The target is the E2 component (dihydrolipoamide acetyltransferase) of bacterial pyruvate dehydrogenase, possibly just one domain of it: MAEELRIPKIGMSATEMTLNEWMVGDGERVEVGDIIYTVETDKTTVEIEAQVAGTIRPTGVEGEVYPVGALVGTIE

The starting design is a 94-residue minibinder: SNVDVEGYRDELEGLDFYGTPVLIFDALEERAEGIDSTEEFKRFLDDLAAAFYRLAERLSPDKARAARSTLRQAEANRDDLIDDFEELLEERRR

Structure prediction before any mutation:
């Protein structure tokens, strides 16, 4: 089963974030610790790291707002 | 420095990567209700983060990784967390 990529909770109050930028493209290989995308709250931009190695399949759209927990891609 | 998170052990053990930050930030919000100054909140934030990391580390490498990811997020958002706390504190004091 592919590893799900979901918007994480990153503070006490934010319930949604903008998916700012994918740092890797569809079909690229990633390793644990690679920065794979960024999200943006009202006040800051946060870098999200890969938690597993594999081939990334982004499905979230840069510039779109997503709630915490929304599926934005997979690592296969 | 004496923040006790052992009561969260069973809950943390059952959570996945995405549930771990929910637990930690909910605990932060709940316990912040008893904090009366920004300086105390800053110290508490650091102590709570360290306590959760130590607990997660004792559970497993996967829990340690989830907790470390959460703590990195909290550090990146530290100013936002402090602003949120100060807003809550102002509401309490009028």
């Amino acid at each position: 089963m592919a590893e799900e990529l979901r918007i994480p909770k990153i503070g006490m109050s934010a319930t949604e974030m903008t998916l700012n930028e994918w740092m890797v493209g569809d079909g690229e290989r990633v390793e644990v610790g690679d920065i794979i995308y960024t999200v943006e709250t009202d006040k800051t931009t946060v870098e999200i790291e890969a938690q597993v190695a594999g081939t990334i399949r982004p499905t979230g759209v840069e510039g779109e707002v997503y709630p915490v927990g929304a599926l934005v891609g997979t690592i296969e | 420095s004496n923040v006790d998170v052992e009561g969260y052990r069973d809950e943390l053990e059952g959570l996945d990567f995405y549930g771990t930050p929910v637990l930690i930030f909910d605990a932060l919000e709940e316990r912040a209700e008893g904090i009366d100054s920004t300086e105390e909140f800053k110290r508490f934030l650091d102590d709570l983060a360290a306590a959760f990391y130590r607990l997660a580390e004792r559970l497993s490498p996967d829990k340690a990784r989830a907790a470390r990811s959460t703590l990195r997020q909290a550090e990146a958002n530290r100013d936002d967390l402090i602003d949120d706390f100060e807003e809550l504190l102002e509401e309490r004091r009028r």

The site combines two target loops with parts of the neighbouring strands. One target loop presents K9, I10, G11, M12 and S13, a mix of charge, hydrophobic surface and exposed backbone, and the other carries K43. From binder helix 2, F17 rests on target Q51, Y18 lies along target E4 to R6, and V22, F25, L28 and E29 cover target K9 to M12. From binder helix 4, L81 meets target G11 and M12, D84 hydrogen-bonds to target S13, and R72 and D83 form salt bridges with target E49 and K43, respectively.

All structures and binding changes here are computed, not measured, and reflect how a structure prediction model rates each variant's interface.

Trial 1, F17E, is predicted to be harmful. The binder's phenylalanine ring lies against target Q51, and glutamate replaces that broad, neutral face with a charge that prefers water. The variant cannot be placed reliably on the target, so lost packing is only a plausible cause.

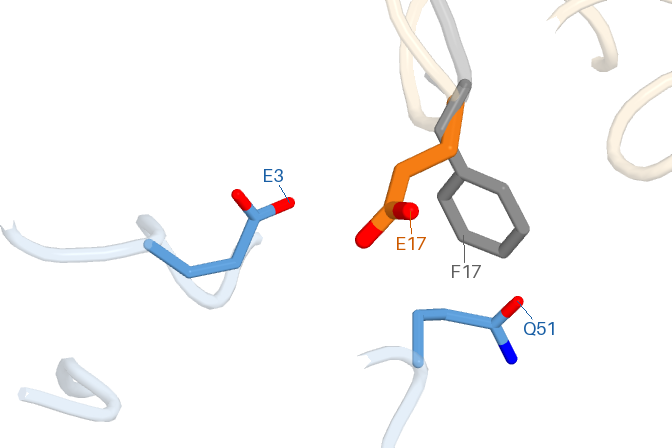
F17E is shown near target E3 and Q51, with the old side chain in gray, the new one in orange and target residues in blue. Dashes in these pictures mark polar contacts in a single prediction; the text counts only contacts that most of the models share.

Trial 2 makes F41M, also harmful in the prediction. F41 sits on binder helix 3 and only grazes target M12. No dependable complex emerges with methionine. Since there is little direct contact to lose, the rigid ring may matter more for supporting the binder's own helices.

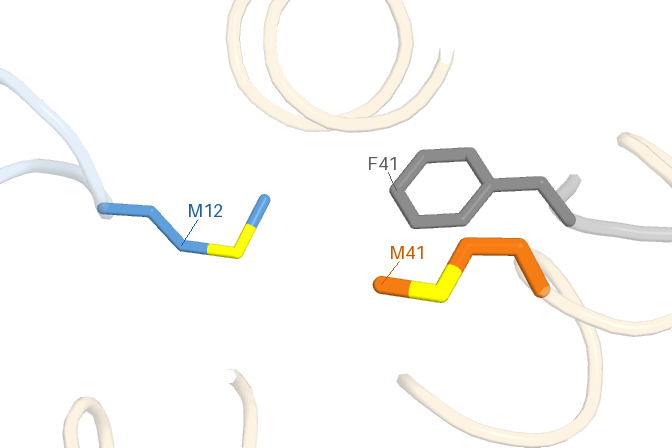
Binder substitution F41M is shown beside target M12.

In trial 3, F17I is predicted to harm binding. Isoleucine keeps the position facing target Q51 hydrophobic, but it is shorter and branches near the backbone. The binding mode becomes uncertain, which suggests that hydrophobicity alone does not replace the ring.

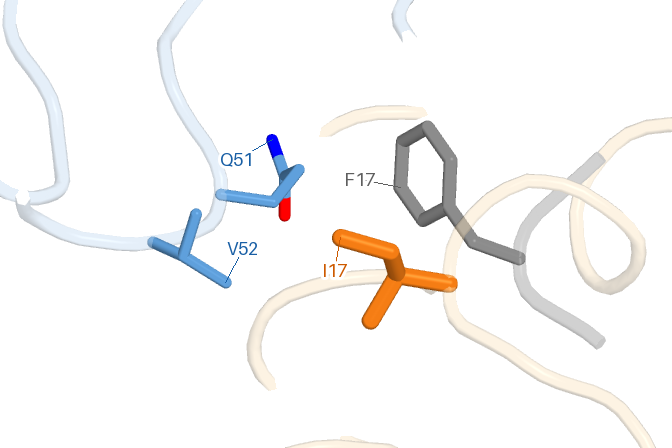
F17I is shown with target Q51 and V52.

Trial 4 tries F41N, and the predicted effect is harmful. A small polar amide replaces the ring near target M12, and the binder has no well-defined position on the target. Both a flexible hydrophobic residue and a polar one fall short here, consistent with a structural role for F41.

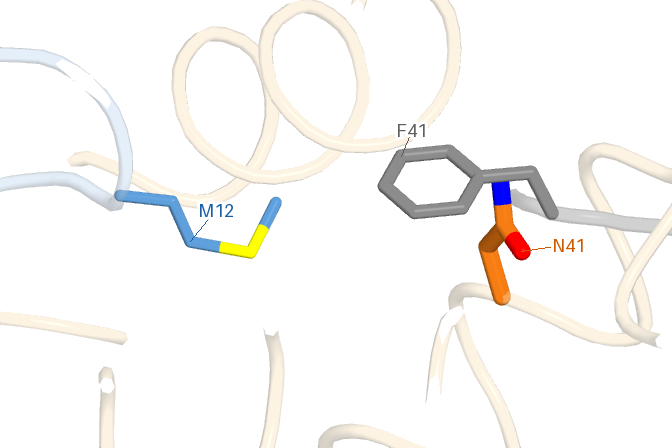
F41N appears next to target M12.

Trial 5 combines Y18R+V22L+D26E, a set predicted to be harmful. Originally, Y18 hydrogen-bonds to the backbone of target E4 and R6 and leans on target L5 and R6, while V22 rests on target K9 and D26 brushes it. Arginine at 18 could be repelled by target R6, but without a trustworthy structure or separate variants, no single substitution can be blamed.

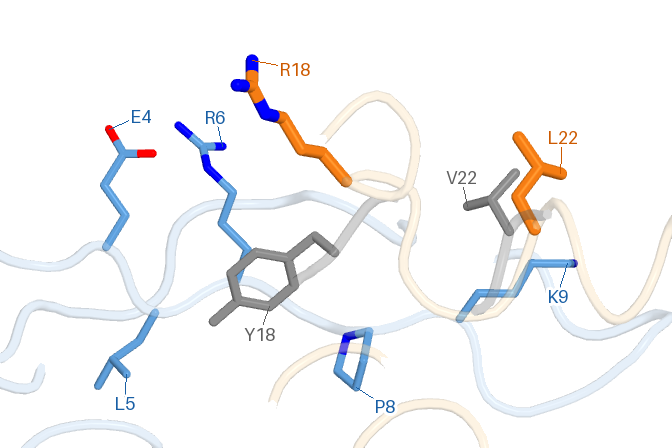
Y18R and V22L are laid onto the earlier design's pose, beside target E4, L5, R6, P8 and K9.

With F17T, trial 6 gives a change modelled as harmful. Threonine offers much less surface than the ring that covered target Q51. Its hydroxyl could form hydrogen bonds, but the placement of this variant is too uncertain to show any.

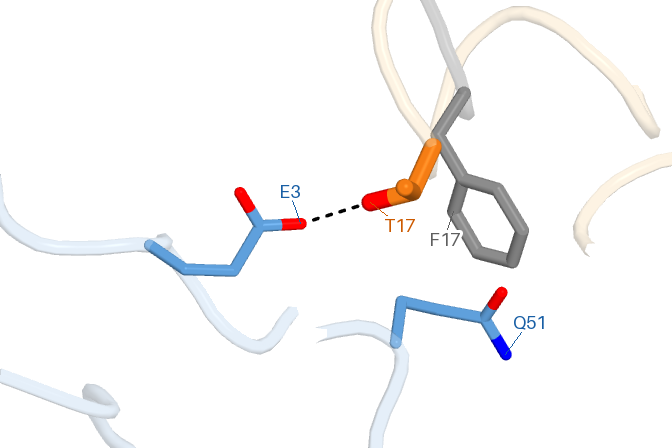
F17T is shown with target E3 and Q51.

Trial 7, Y18E+Q73K+D84H, is expected to be harmful. It replaces the tyrosine bonded to the target backbone, a glutamine lightly touching target I10 and V46, and the aspartate bonded to target S13. The charge pattern shifts across both contact helices, and no reliable complex is available to separate the effects.

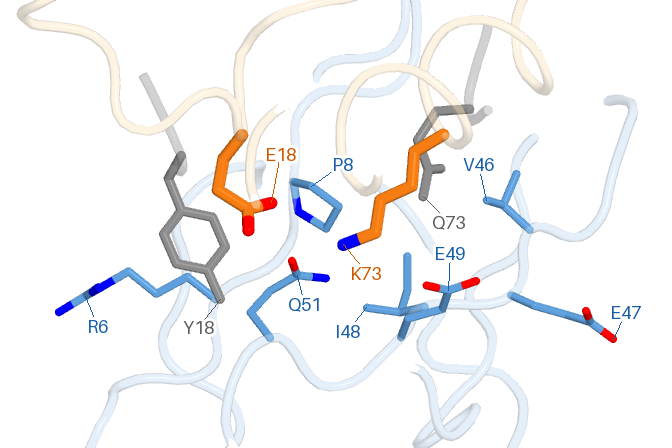
Y18E and Q73K are overlaid on the earlier design's pose, near target R6, P8, V46 to E49, and Q51.

Trial 8 pairs F25Q+S69Q, and the prediction is that they are harmful. F25 spans target K9, I10 and G11, whereas S69 only skims target Q51. Exchanging that ring for a polar amide is a likely cost, though the substitutions are not separated and the new contacts remain unresolved.

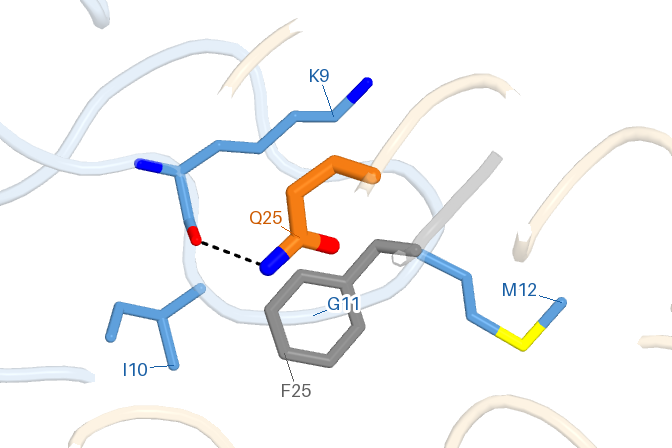
F25Q is shown against target K9, I10, G11 and M12.

N77F, in trial 9, is predicted to be harmful. N77, on binder helix 4, just reaches target I10, T44 and V46. Phenylalanine matches this largely nonpolar patch in chemistry but may be too large for it, and the variant has no convincing docked arrangement. The starting design is still the best design so far.

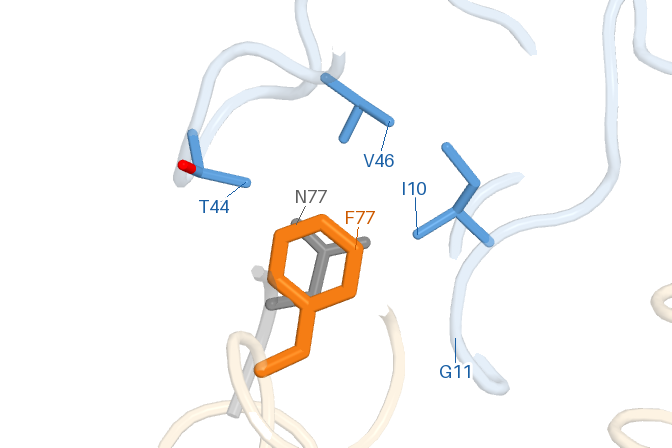
N77F is shown among target I10, G11, T44 and V46.

Trial 10 makes N77V, which is predicted to be helpful. Valine turns asparagine's glancing contacts with target I10 and T44 into real packing. A compact nonpolar residue probably suits their methyl groups and avoids the cost of burying an amide. Elsewhere, D26 gains a salt bridge with target K9 and D80 a hydrogen bond to target T41, while D84 loses its bond to target S13. N77V is carried forward.

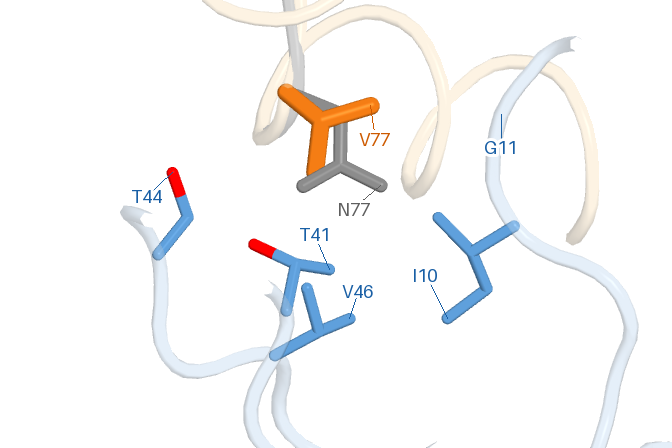
N77V is shown with target I10, G11, T41, T44 and V46.

Trial 11 adds E29V and is predicted to be harmless, leaving binding about the same. Both residues lie against target M12 from binder helix 2, so this contact seems to need carbon atoms more than charge. L81 and D84 also gain packing against target M12, and D84 regains its bond to target S13, without a net benefit. The best design so far keeps E29.

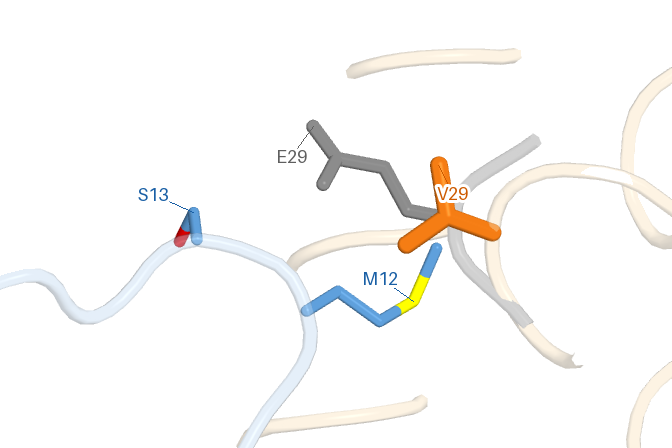
E29V is shown beside target M12 and S13.

In trial 12, F25I comes out as harmful in the model. Where phenylalanine covers target K9, I10 and G11, isoleucine holds only K9, and binder Q73 also loses its packing on target I10. E29 gains a salt bridge to target K9, and D84 gains packing and a backbone hydrogen bond at target M12, but these apparently do not make up for the uncovered loop.

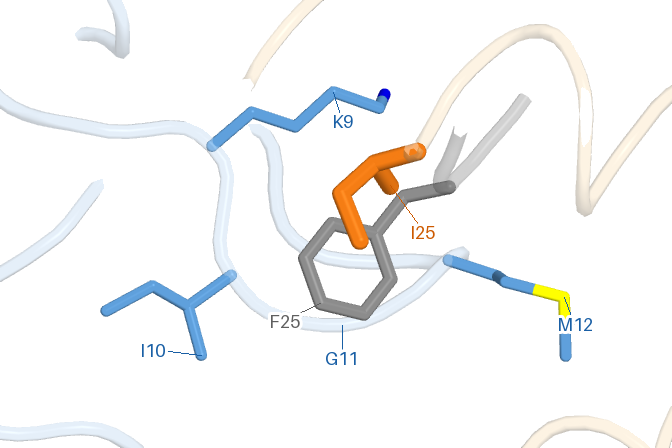
F25I is shown along target K9, I10, G11 and M12.

Trial 13, L28V, is harmless, with essentially no predicted change. The shorter valine still reaches target M12, suggesting some freedom in the size of this hydrophobic residue. Y18 loses packing against target E4 at no evident cost. The substitution is not kept.

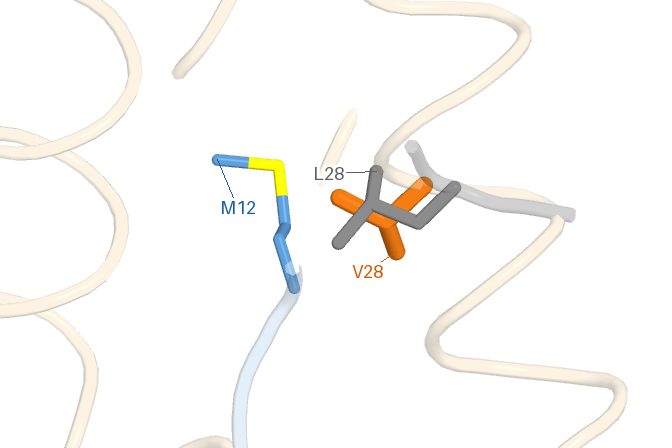
L28V appears beside target M12.

Trial 14 introduces D80E+D84E, a pair predicted to be helpful. Each acid on binder helix 4 grows by one methylene group. E80 keeps aspartate's hydrogen bonds to target T41 and T44 and its packing on target K43, and adds a bond to that lysine's backbone. D84 was hardly in contact, whereas E84 lies against target M12 and hydrogen-bonds to its backbone and to target S13. Y18 also gains a bond to the backbone of target R6 and loses packing on target E4. Extra reach is the likely explanation, though neither substitution is tested alone. Both join N77V in the best design so far.

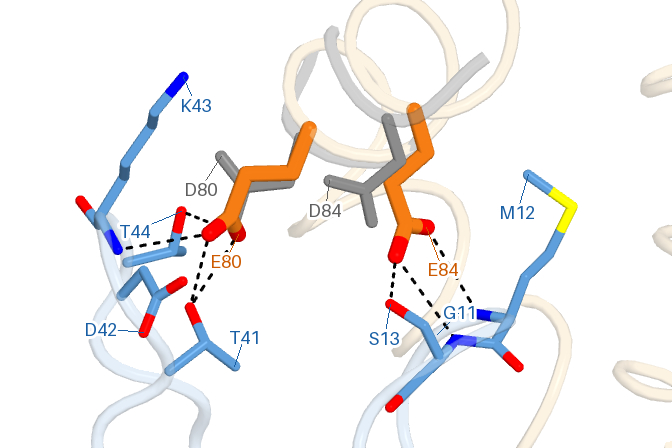
D80E+D84E is shown with target G11 to S13 and T41 to T44.

For trial 15, L88M, the computed effect is helpful. Leucine, farther along binder helix 4, has no lasting contact with the target, and methionine just brushes target M12. A longer, flexible side chain may help enclose that residue, but so faint a contact does not fully explain the gain. M88 is retained.

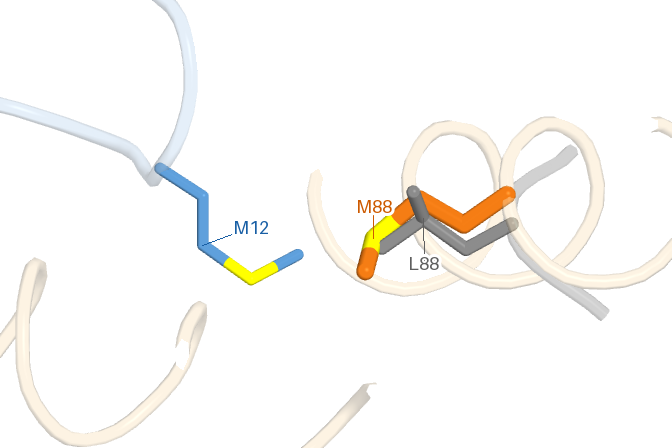
L88M is shown near target M12.

Trial 16 makes F25M, predicted to be very harmful. Methionine keeps the contacts with target K9 and G11 but gives up target I10. Meanwhile, Y18 loses its backbone hydrogen bonds to target E4 and R6 and its packing on target L5, and meets target G69 instead. A D26 salt bridge to target K9 and R65 packing on target V32 are gained. In this setting, the ring may help hold helix 2 in place as well as cover the loop. The best design so far is unchanged.

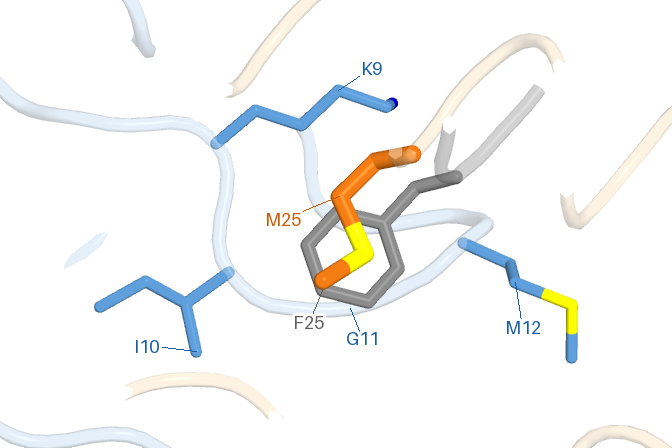
F25M is shown against target K9, I10, G11 and M12.

Trial 17, A50D+V77F, is strongly harmful according to the prediction. Position 50, on binder helix 3, makes no consistent target contact as either residue. F77 keeps valine's contacts with target I10 and T44 and adds target G11 and T41, while M88 settles onto target M12, so the contacts alone do not explain the loss. Crowding by the ring would fit the N77F result, but aspartate could also destabilize helix 3. Neither is kept.

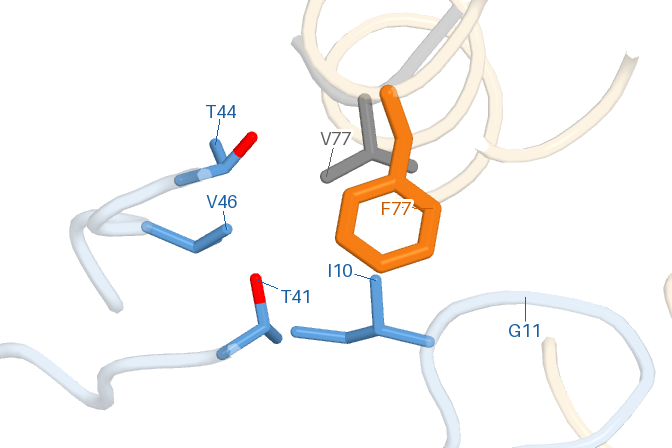
V77F is shown among target I10, G11, T41, T44 and V46.

Trial 18 brings together F17T+P21N+F25M, and the combination is predicted to be helpful. T17 preserves the packing on target Q51 and adds a hydrogen bond to target E3. P21 only grazed target K9, whereas N21 lies against target P8 and K9 and hydrogen-bonds to the K9 backbone. M25 again covers target K9 and G11 without reaching I10. Y18 gives up its backbone bonds and its packing on target L5 for contacts with target V68 and G69, and binder D16 comes close to the like-charged target E4.

F17T and F25M were each predicted to be harmful alone, in earlier backgrounds, so their effects depend on context. Replacing proline may let the start of helix 2 settle differently, with asparagine supplying a new anchor. P21N is never tested alone, however, so the credit belongs to the set, and all three are kept.

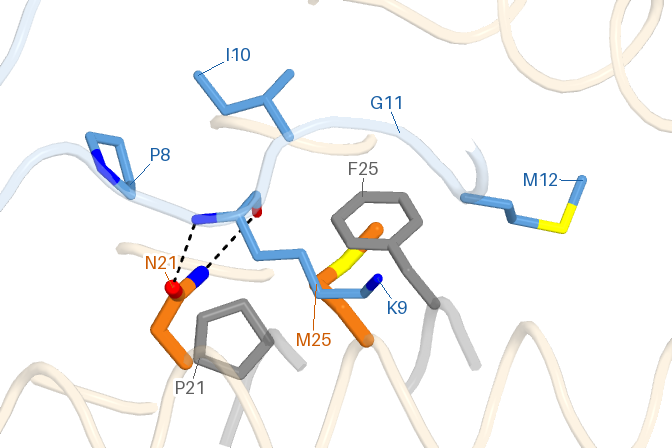
F25M and P21N are shown with target P8, K9, I10, G11 and M12.

The best design overall carries F17T+P21N+F25M+N77V+D80E+D84E+L88M and is predicted to bind far better than the start: SNVDVEGYRDELEGLDTYGTNVLIMDALEERAEGIDSTEEFKRFLDDLAAAFYRLAERLSPDKARAARSTLRQAEAVRDELIDEFEEMLEERRR

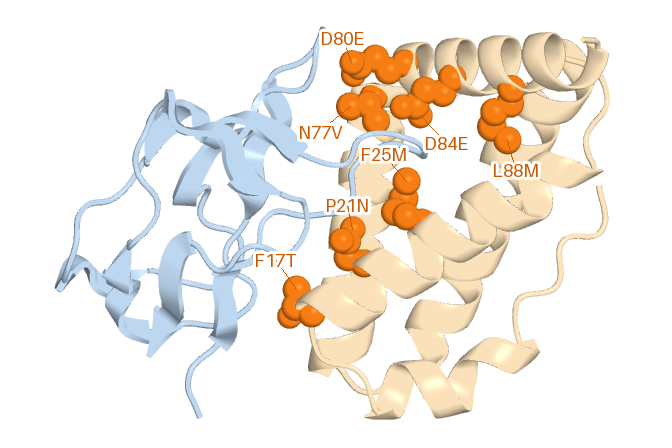
The whole final complex is shown with the target in pale blue, the binder in pale orange and the side chains that differ from the start as orange spheres.

The predictions favor a binder that holds the target's K9 to S13 loop between two helices. On helix 4, they favor a compact hydrophobic valine at 77 against target I10 and T44, and glutamates at 80 and 84 long enough to reach the backbone of target K43 and M12. Salt bridges from R72 to target E49 and from D83 to target K43 flank these contacts, though neither position is varied. Target M12 is surrounded by binder positions 28, 29, 41 and 88, with valine tolerated at 28 or 29, phenylalanine preferred at 41 and methionine at 88.

On helix 2, the predictions favor phenylalanines at 17 and 25 over the single replacements tried, and favor T17, N21 and M25 together still more. Both arrangements keep tyrosine at 18 beside target R6 and an acid at 26 near target K9. The changes they discourage are a bulky ring at 77, loss of the ring at 41, and isolated replacements at 17 or 25. A charge at 18 also warrants caution, although it appears only in combinations.